# Mutating an antibody Fv against bacterial ribonuclease P protein

The target was the protein component of bacterial ribonuclease P, the enzyme that trims the 5′ leader from precursor tRNAs. The binding site combined a helix, an adjoining hydrophobic patch of β-sheet and a basic rim.

Target sequence: MKGFRLEKRRILGGRNEFNEIFNHGRRVSSKHFLLLTQKAEESKFAFTVSRKIGGAVRRNFAKRRLREILRLNQERLPEKIHIILQAKPGFERTNFELLSEEFVVLLKKIKPIN

Starting Fv: VH: QVQLQESGPGLVKPSETLSLTCTVSGGSISSSSYSWGWIRQPPGKGLEWIGSITSSGRTNYNPSLKSRVTISVDTSKNQFSLKMNSMTAADTAVYYCARGVYEVPDDFSGAFSLSFEYWGQGTLVTVSS VL: QSALTQPPSVSGAPGQRVAISCTGSSANDWGDYPVHWYQQLPRTAPKLLIYGDDKRASGVPDRFSGSQSGTSASLVITGLQPEDEADYFCQSDENPGTRPVFGTGTKVTVL

Predicted starting complex, target first:
Amino acid sequence: MKGFRLEKRRILGGRNEFNEIFNHGRRVSSKHFLLLTQKAEESKFAFTVSRKIGGAVRRNFAKRRLREILRLNQERLPEKIHIILQAKPGFERTNFELLSEEFVVLLKKIKPIN
Amino acid sequence: QVQLQESGPGLVKPSETLSLTCTVSGGSISSSSYSWGWIRQPPGKGLEWIGSITSSGRTNYNPSLKSRVTISVDTSKNQFSLKMNSMTAADTAVYYCARGVYEVPDDFSGAFSLSFEYWGQGTLVTVSS
Amino acid sequence: QSALTQPPSVSGAPGQRVAISCTGSSANDWGDYPVHWYQQLPRTAPKLLIYGDDKRASGVPDRFSGSQSGTSASLVITGLQPEDEADYFCQSDENPGTRPVFGTGTKVTVL
């Protein structure tokens, strides 16, 4: 199912795209997530991990879980949006189903993008 | 090459309002990739961030100063400005404007933090009767 | 108000190595935000020296290096030169990552 995969061309890259979101985007957070969003011409995503989660192995594991959570919830996202999603400390020790439920609640804090 | 220049009075009386302007040249203040900050330094002391503004007018202020600070932007003049009310002797400092950019970690680890890549030369503001 | 703590001063002879520490309080949750370093020569504006923990700004000699580990960041100057005599400031963010915070500053003296 296409809705369950993140295509490579949907990955945010470049300093300018990141700064645009940080300077002009919306910021919402929960216990384990920081979410930045901005209305855009196409959907693009980036995943970051708190340094407090640990070394490269633990951070790569957390990034993989972040991508999976977003992938499974793509249908809940507005279209034409840039997203930066960060895993906060404690994410790596939290049950995946609990994180997925937390993420769905976090998405309700985003106003619809028209 | 981007250059920033502060302008405004060097002497302000107690209880009055400081008004400074930063003129940007060699680059555009309208860029969505940068933010524009005011930082001050009391003589012989450290640096204190006052606040920042984006080209769309979004501001962030130092909570300890927020009640008396207003930062504004004029994209048509390629300028941004600082107003600080109720000046006291403790506000005597060199005031700098600077261009800020969030640095992206190579491995996307951690949060992003604002760096100030270009600074004006600074202007001394003395608060005295 | 949270501050980034630096030693007030460090000194070294020409050619030697000096290191400047930068540590945050527990309230700032150190180690999550990249640290930047500025050099301020006497009577001049600060100049970006190191950004993103360990990247040198344009024109900065490779004898300057930065690192971050745990709750602390460090600026190291090897091959100390007389022109390196200056004030050095670290800078990062507080939670929620939109509030720049400068360190207390370190005067480097070349003996």

All structures and affinity outcomes here were predicted, and none was measured. Each step mutated the template, meaning the best design so far. H: and L: mark the binder's heavy and light chains, each numbered sequentially, and unprefixed residues belong to the target.

## Step 1: H:p.Phe112Trp

H:Phe112, in CDR-H3, rested against Phe18, Phe22 and Thr48. The mutant outperformed the starting design in silico and became the template. Tryptophan kept Phe22 and traded the other two for Leu34 and Leu36, so its larger ring probably covered the hydrophobic sheet better.

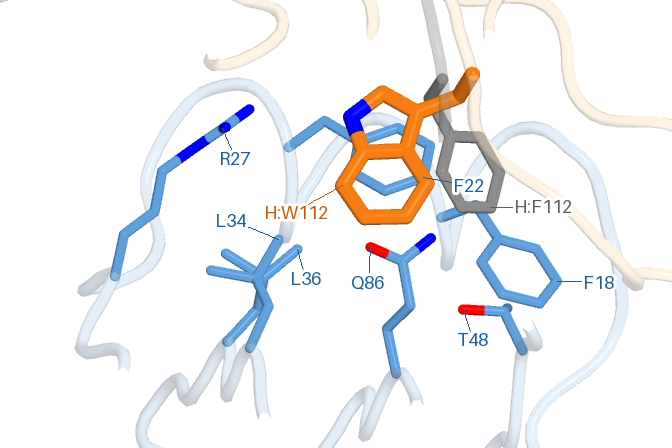
H:p.Phe112Trp near Phe18, Phe22, Leu34 and Leu36, with the old side chain gray, the new one orange and target residues blue. Throughout, dashed lines are the polar contacts of just the one model drawn; the description keeps to bonds found in a majority of the models.

## Step 2: H:p.Thr54Val / L:p.Thr98Ser

H:Thr54 in CDR-H2 lay against Asn23 and His24, while L:Thr98 in CDR-L3 only grazed Arg27. The pair scored about level with the template, which stayed. Both replacements preserved those contacts, suggesting that shape mattered more than the hydroxyl at H:54.

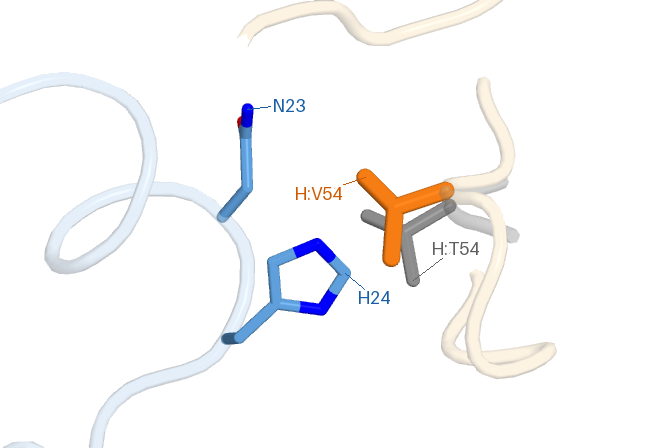
H:p.Thr54Val beside Asn23 and His24.

## Step 3: H:p.Ser35Val / H:p.Asp107Ser

H:Ser35 in CDR-H1 brushed Asn23, and H:Asp107 in CDR-H3 had a backbone hydrogen bond to Lys63. Predicted affinity was lower. Valine gained contact with Asn23, but serine had no stable partner and H:Phe108 left Phe18. Removing an acid near the basic rim may have loosened the loop, though neither mutation was tested alone.

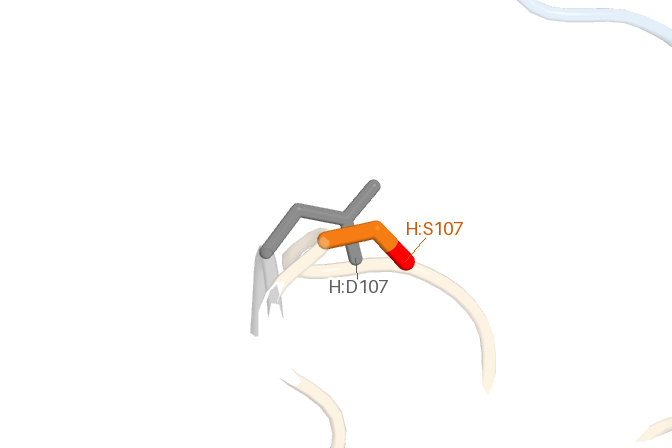
H:p.Asp107Ser, with no target residue close enough to draw.

## Step 4: H:p.Tyr102Leu / H:p.Phe108Pro / H:p.Gly110Leu

Within CDR-H3, H:Tyr102 contacted Asn19, Phe22 and Asn23, and H:Phe108 touched Phe18. The H:Gly110 backbone hydrogen-bonded to the Val49 backbone and to Gln86. This variant scored far below the template. Proline retained Phe18, but H:Leu102 lost Asn23 and H:Leu110 lost both hydrogen bonds. H:Ser109 now paired with Val49, suggesting that the loop had shifted.

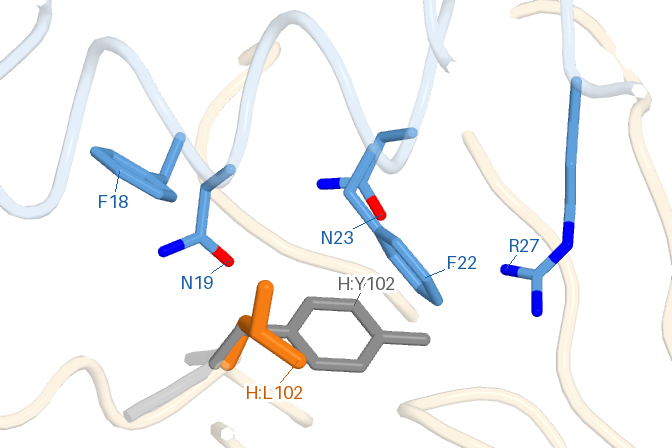
H:p.Tyr102Leu near Asn19, Phe22 and Asn23.

## Step 5: L:p.Asp29Gln

L:Asp29 in CDR-L1 formed a salt bridge with Lys52. Predicted affinity was essentially unchanged, and the template stayed. Glutamine hardly reached the lysine, so the bridge probably contributed little, as is common where water competes for charges.

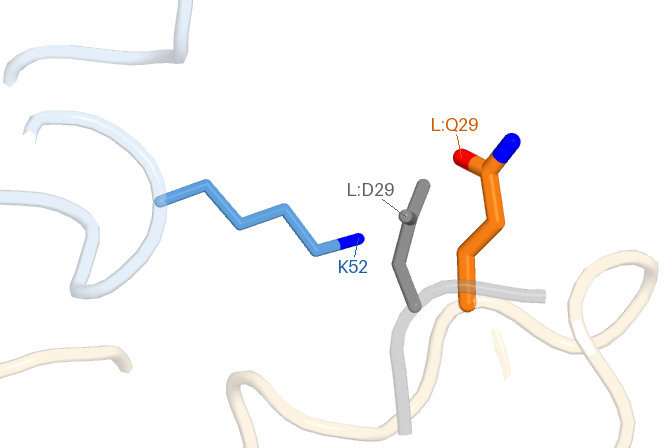
L:p.Asp29Gln beside Lys52.

## Step 6: H:p.Tyr34Asp

H:Tyr34 in CDR-H1 made only glancing contact with Asn23. The mutation was computed to be strongly unfavorable. Aspartate was equally marginal, but H:Ser32 lost hydrogen bonds to Glu20 and Asn23, and H:Ser33 lost its bond to Asn16. Despite some new contacts with Asn23, the loop seemed to need the tyrosine to position those neighbors.

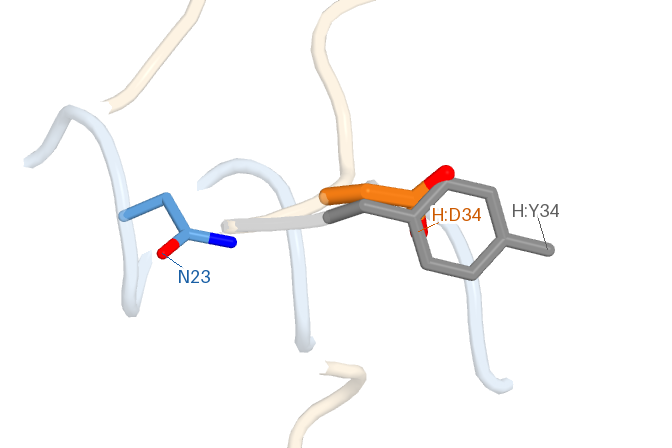
H:p.Tyr34Asp near Asn23.

## Step 7: H:p.Gly110Arg

H:Gly110 held CDR-H3 against Val49 and Gln86 through its backbone. The mutant underperformed by a wide margin in silico. Both hydrogen bonds vanished, and the arginine sat against the like-charged Arg51. Repulsion may have contributed, but neutral leucine had lost the same bonds, pointing to a lack of room for a side chain.

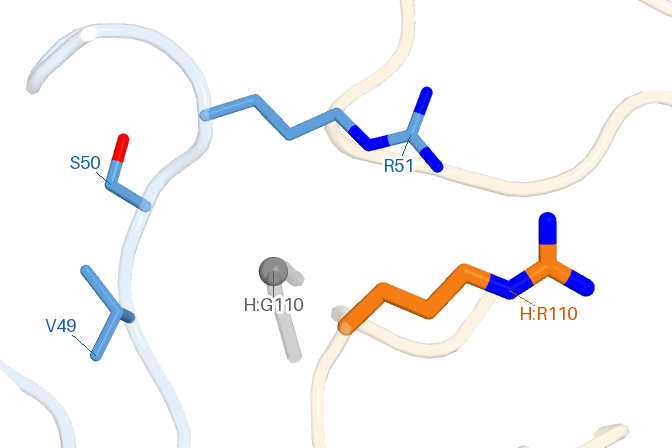
H:p.Gly110Arg near Val49, Ser50 and Arg51.

## Step 8: H:p.Arg58Gln / H:p.Trp112Met

H:Arg58 in CDR-H2 hydrogen-bonded to the backbone of Asn23, His24 and Gly25, while H:Trp112 covered Phe22, Leu34 and Leu36. The double mutant was far inferior by the score. Glutamine lost those bonds, and methionine contacted Phe18 and Phe22 but neither leucine. Either loss could have hurt, since arginine suits the free carbonyls at a helix end and methionine offers less surface than tryptophan.

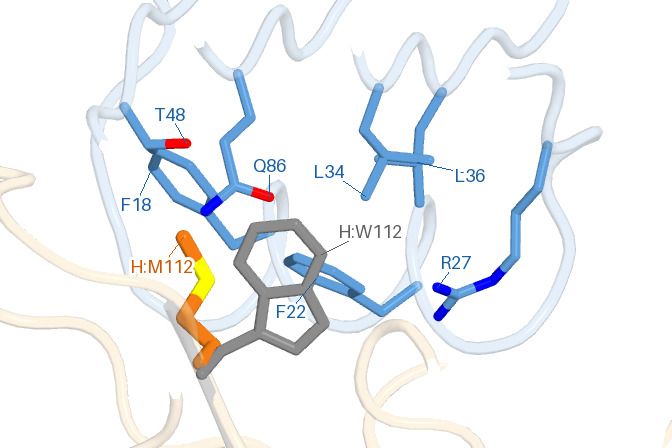
H:p.Trp112Met near Phe18, Phe22, Leu34 and Leu36.

## Step 9: H:p.Tyr102Gln / H:p.Glu103Trp / H:p.Trp112Glu

H:Tyr102 and H:Trp112 flanked Phe22, and H:Glu103 formed a salt bridge with Arg15. Predicted affinity was much lower. The complex could not be modelled reliably, so the new contacts were unknown. Plausibly, polar replacements for both rings suited the hydrophobic patch poorly, and the lost acid added to the cost.

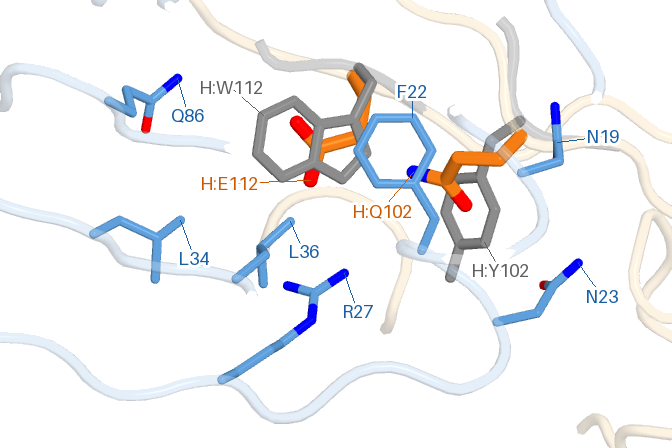
H:p.Trp112Glu and H:p.Tyr102Gln laid onto the template's pose, near Asn19, Phe22, Leu34 and Leu36.

## Step 10: H:p.Ser55Ile

H:Ser55 in CDR-H2 skimmed His24. The mutation was computed to be neutral and was not kept. Isoleucine engaged His24 no further, so its bulk probably found little to bury. The H:Ser33 bond to Asn16 disappeared without evident cost.

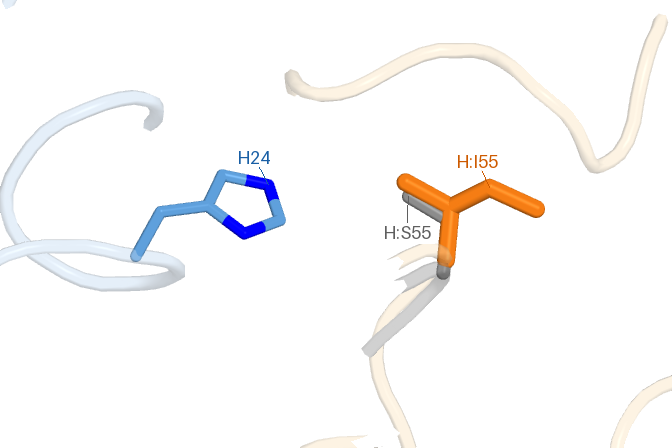
H:p.Ser55Ile beside His24.

## Step 11: H:p.Ser33Asp / H:p.Ser109Arg / L:p.Gly97Phe

H:Ser33 hydrogen-bonded to Asn16. H:Ser109 lay loosely by Thr48, Val49 and Arg59, as did L:Gly97 by Arg27. The combination underperformed in silico. Aspartate kept Asn16 and added a backbone bond to Asn23, and phenylalanine leaned on Arg27. However, H:Asp33 approached Glu20 and H:Arg109 approached Arg59, and these like-charge pairs likely outweighed the gains.

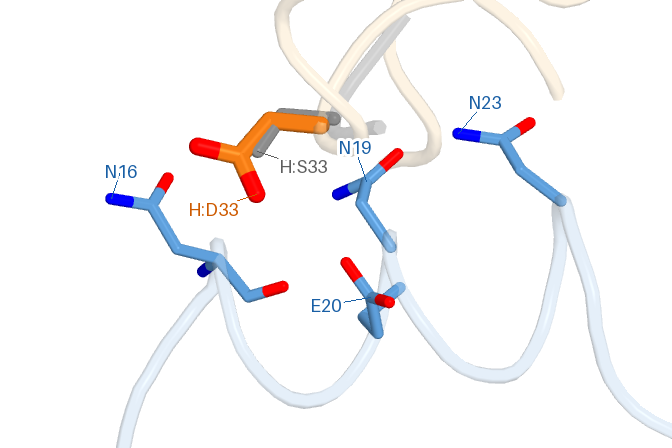
H:p.Ser33Asp near Asn16, Asn19, Glu20 and Asn23.

## Step 12: H:p.Ser32Thr / H:p.Phe108Leu / H:p.Ser109Ala

H:Ser32 hydrogen-bonded to Glu20, Asn23 and His24, H:Phe108 touched Phe18, and H:Ser109 was only loosely engaged. The variant scored on a par with the template and was set aside. Threonine preserved the bonds and leucine kept Phe18, while alanine met Arg59 and made a backbone bond to Arg51. These conservative swaps apparently maintained the fit without improving it.

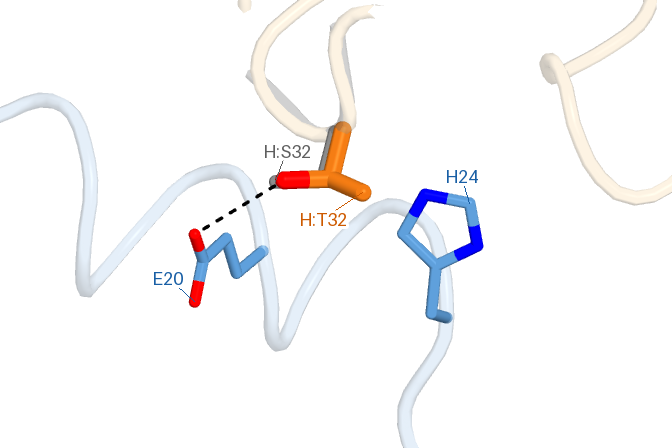
H:p.Ser32Thr beside Glu20 and His24.

## Step 13: H:p.Val104Ile / H:p.Phe108Leu

In CDR-H3, H:Val104 contacted Phe18 and Phe22, and H:Phe108 shared Phe18. Predicted affinity was higher, and both mutations entered the template. Isoleucine kept only Phe18, while leucine touched Phe18 and Thr48. The pair may have fitted more snugly around Phe18, although the contacts did not clearly explain the gain, and the same leucine had been part of a neutral variant in step 12.

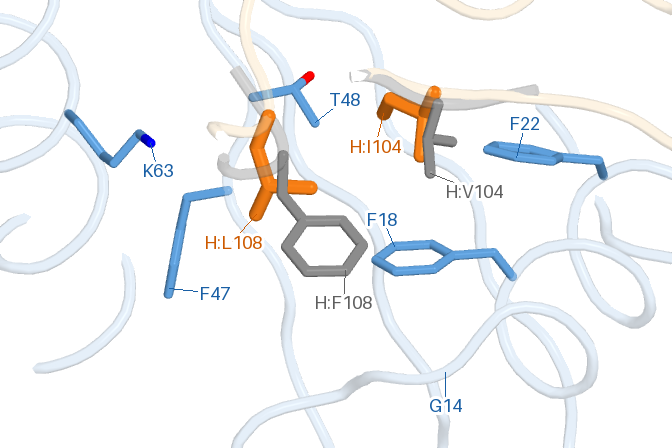
H:p.Val104Ile and H:p.Phe108Leu near Phe18, Phe22, Phe47 and Thr48.

## Step 14: H:p.Ser109Thr / H:p.Gly110Asn / L:p.Asp29Asn

In this template H:Ser109 contacted Arg51 and Arg59, H:Gly110 bonded to Val49 and Gln86, and L:Asp29 paired with Lys52. The result was far inferior by the score. H:Asn110 lost both bonds and lay against Arg51, while H:Thr109 took over Val49, echoing step 4. L:Asn29 had a backbone bond to Lys52 instead of the salt bridge. Given steps 5 and 7, replacing the glycine was the likeliest cause.

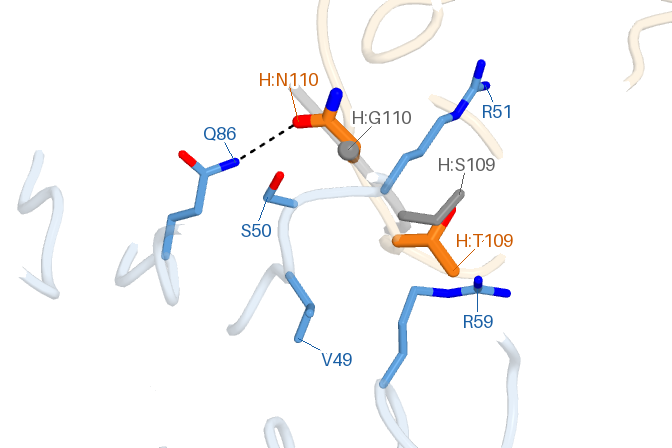
H:p.Gly110Asn and H:p.Ser109Thr near Val49, Arg51, Arg59 and Gln86.

## Step 15: H:p.Ser33Thr / H:p.Ala111Ser / L:p.Pro96Glu

H:Ser33 bonded to Asn16, H:Ala111 in CDR-H3 scarcely met Gln86, and L:Pro96 in CDR-L3 rested on Leu34. The trio was computed to be favorable and became the template. Threonine kept Asn16 and added Asn19 and Asn23, and serine hydrogen-bonded to Gln86. Glutamate retained Leu34 while gaining a salt bridge and a backbone bond with Arg27. Each supplied a suitable polar partner, so any of them could have helped.

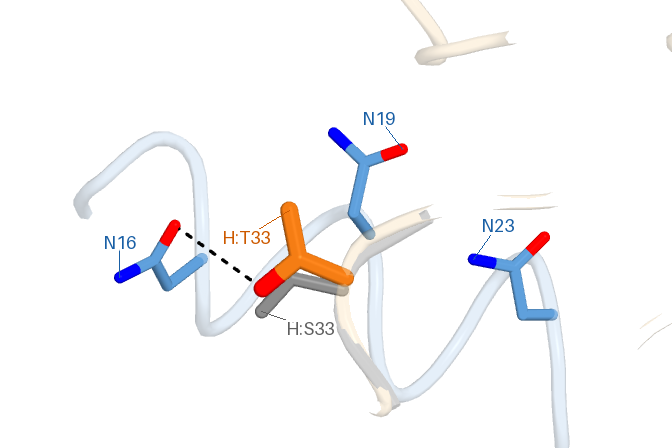
H:p.Ser33Thr near Asn16, Asn19 and Asn23.

## Step 16: H:p.Thr54Val

H:Thr54 still sat against Asn23 and His24. Predicted affinity barely moved, so threonine stayed. The similarly shaped valine made the same contacts, supporting the inference from step 2 that the hydroxyl was dispensable.

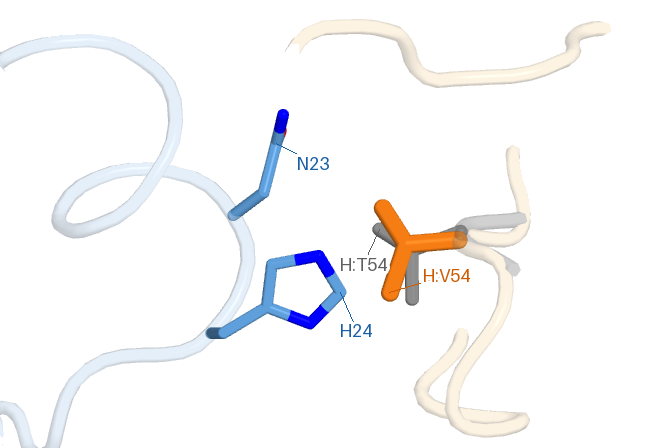
H:p.Thr54Val next to Asn23 and His24.

## Step 17: H:p.Ser35Asp / H:p.Arg58Thr / H:p.Glu117Arg

H:Arg58 bonded to the backbone from Asn23 to Gly25, whereas H:Ser35 and the CDR-H3 residue H:Glu117 only brushed Asn23 and Arg15, respectively. The variant scored below the template. Aspartate remained marginal, H:Arg117 found no lasting partner, and threonine lost the backbone bonds. H:Thr33 also lost its bond to Asn16. As in step 8, removing H:Arg58 was a plausible cause but was not isolated.

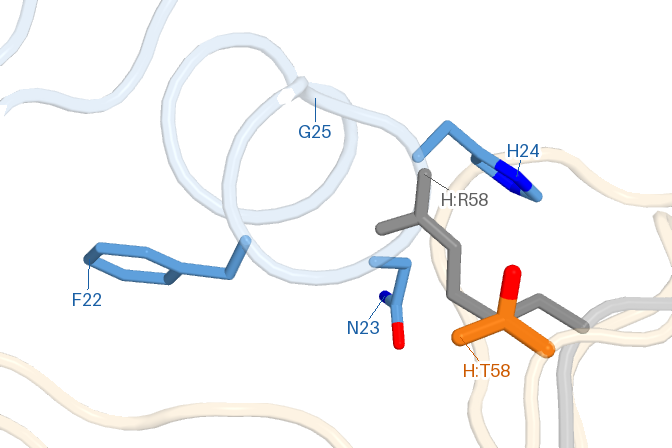
H:p.Arg58Thr near Asn23, His24 and Gly25.

## The resulting design

The best design came from step 15 and carried H:p.Ser33Thr / H:p.Val104Ile / H:p.Phe108Leu / H:p.Ala111Ser / H:p.Phe112Trp / L:p.Pro96Glu. Its predicted affinity was much higher than the starting design's, and its interface was modelled with confidence.

Final Fv: VH: QVQLQESGPGLVKPSETLSLTCTVSGGSISSSTYSWGWIRQPPGKGLEWIGSITSSGRTNYNPSLKSRVTISVDTSKNQFSLKMNSMTAADTAVYYCARGVYEIPDDLSGSWSLSFEYWGQGTLVTVSS VL: QSALTQPPSVSGAPGQRVAISCTGSSANDWGDYPVHWYQQLPRTAPKLLIYGDDKRASGVPDRFSGSQSGTSASLVITGLQPEDEADYFCQSDENEGTRPVFGTGTKVTVL

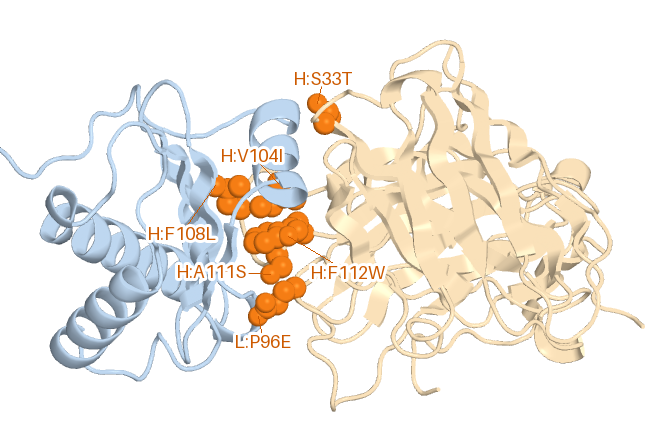
The final complex, with the target pale blue, the binder pale orange and side chains that differ from the start as orange spheres.

## What this target wants from a binder

The predictions favored hydrophobic coverage of Phe18, Phe22, Leu34 and Leu36. Tryptophan at H:112 was the only gain isolated to a single mutation. The best design surrounded Phe18 with aliphatic side chains at H:104 and H:108 and kept H:Tyr102 against Phe22. Glycine at H:110 allowed backbone bonding to Val49 and Gln86, and every variant replacing it fared far worse.

Around that core, the models favored small hydroxyl side chains at H:32, H:33 and H:111, tyrosine at H:34 apparently as loop support, and arginine at H:58 for the helix end. Acids at H:103, H:107 and L:96 suited the basic rim, whereas H:54, H:55 and L:29 tolerated the changes tried.

The predictions argued against a side chain at H:110, stripping aromatics from the core, and placing positive charge beside Arg51 or Arg59 or negative charge beside Glu20.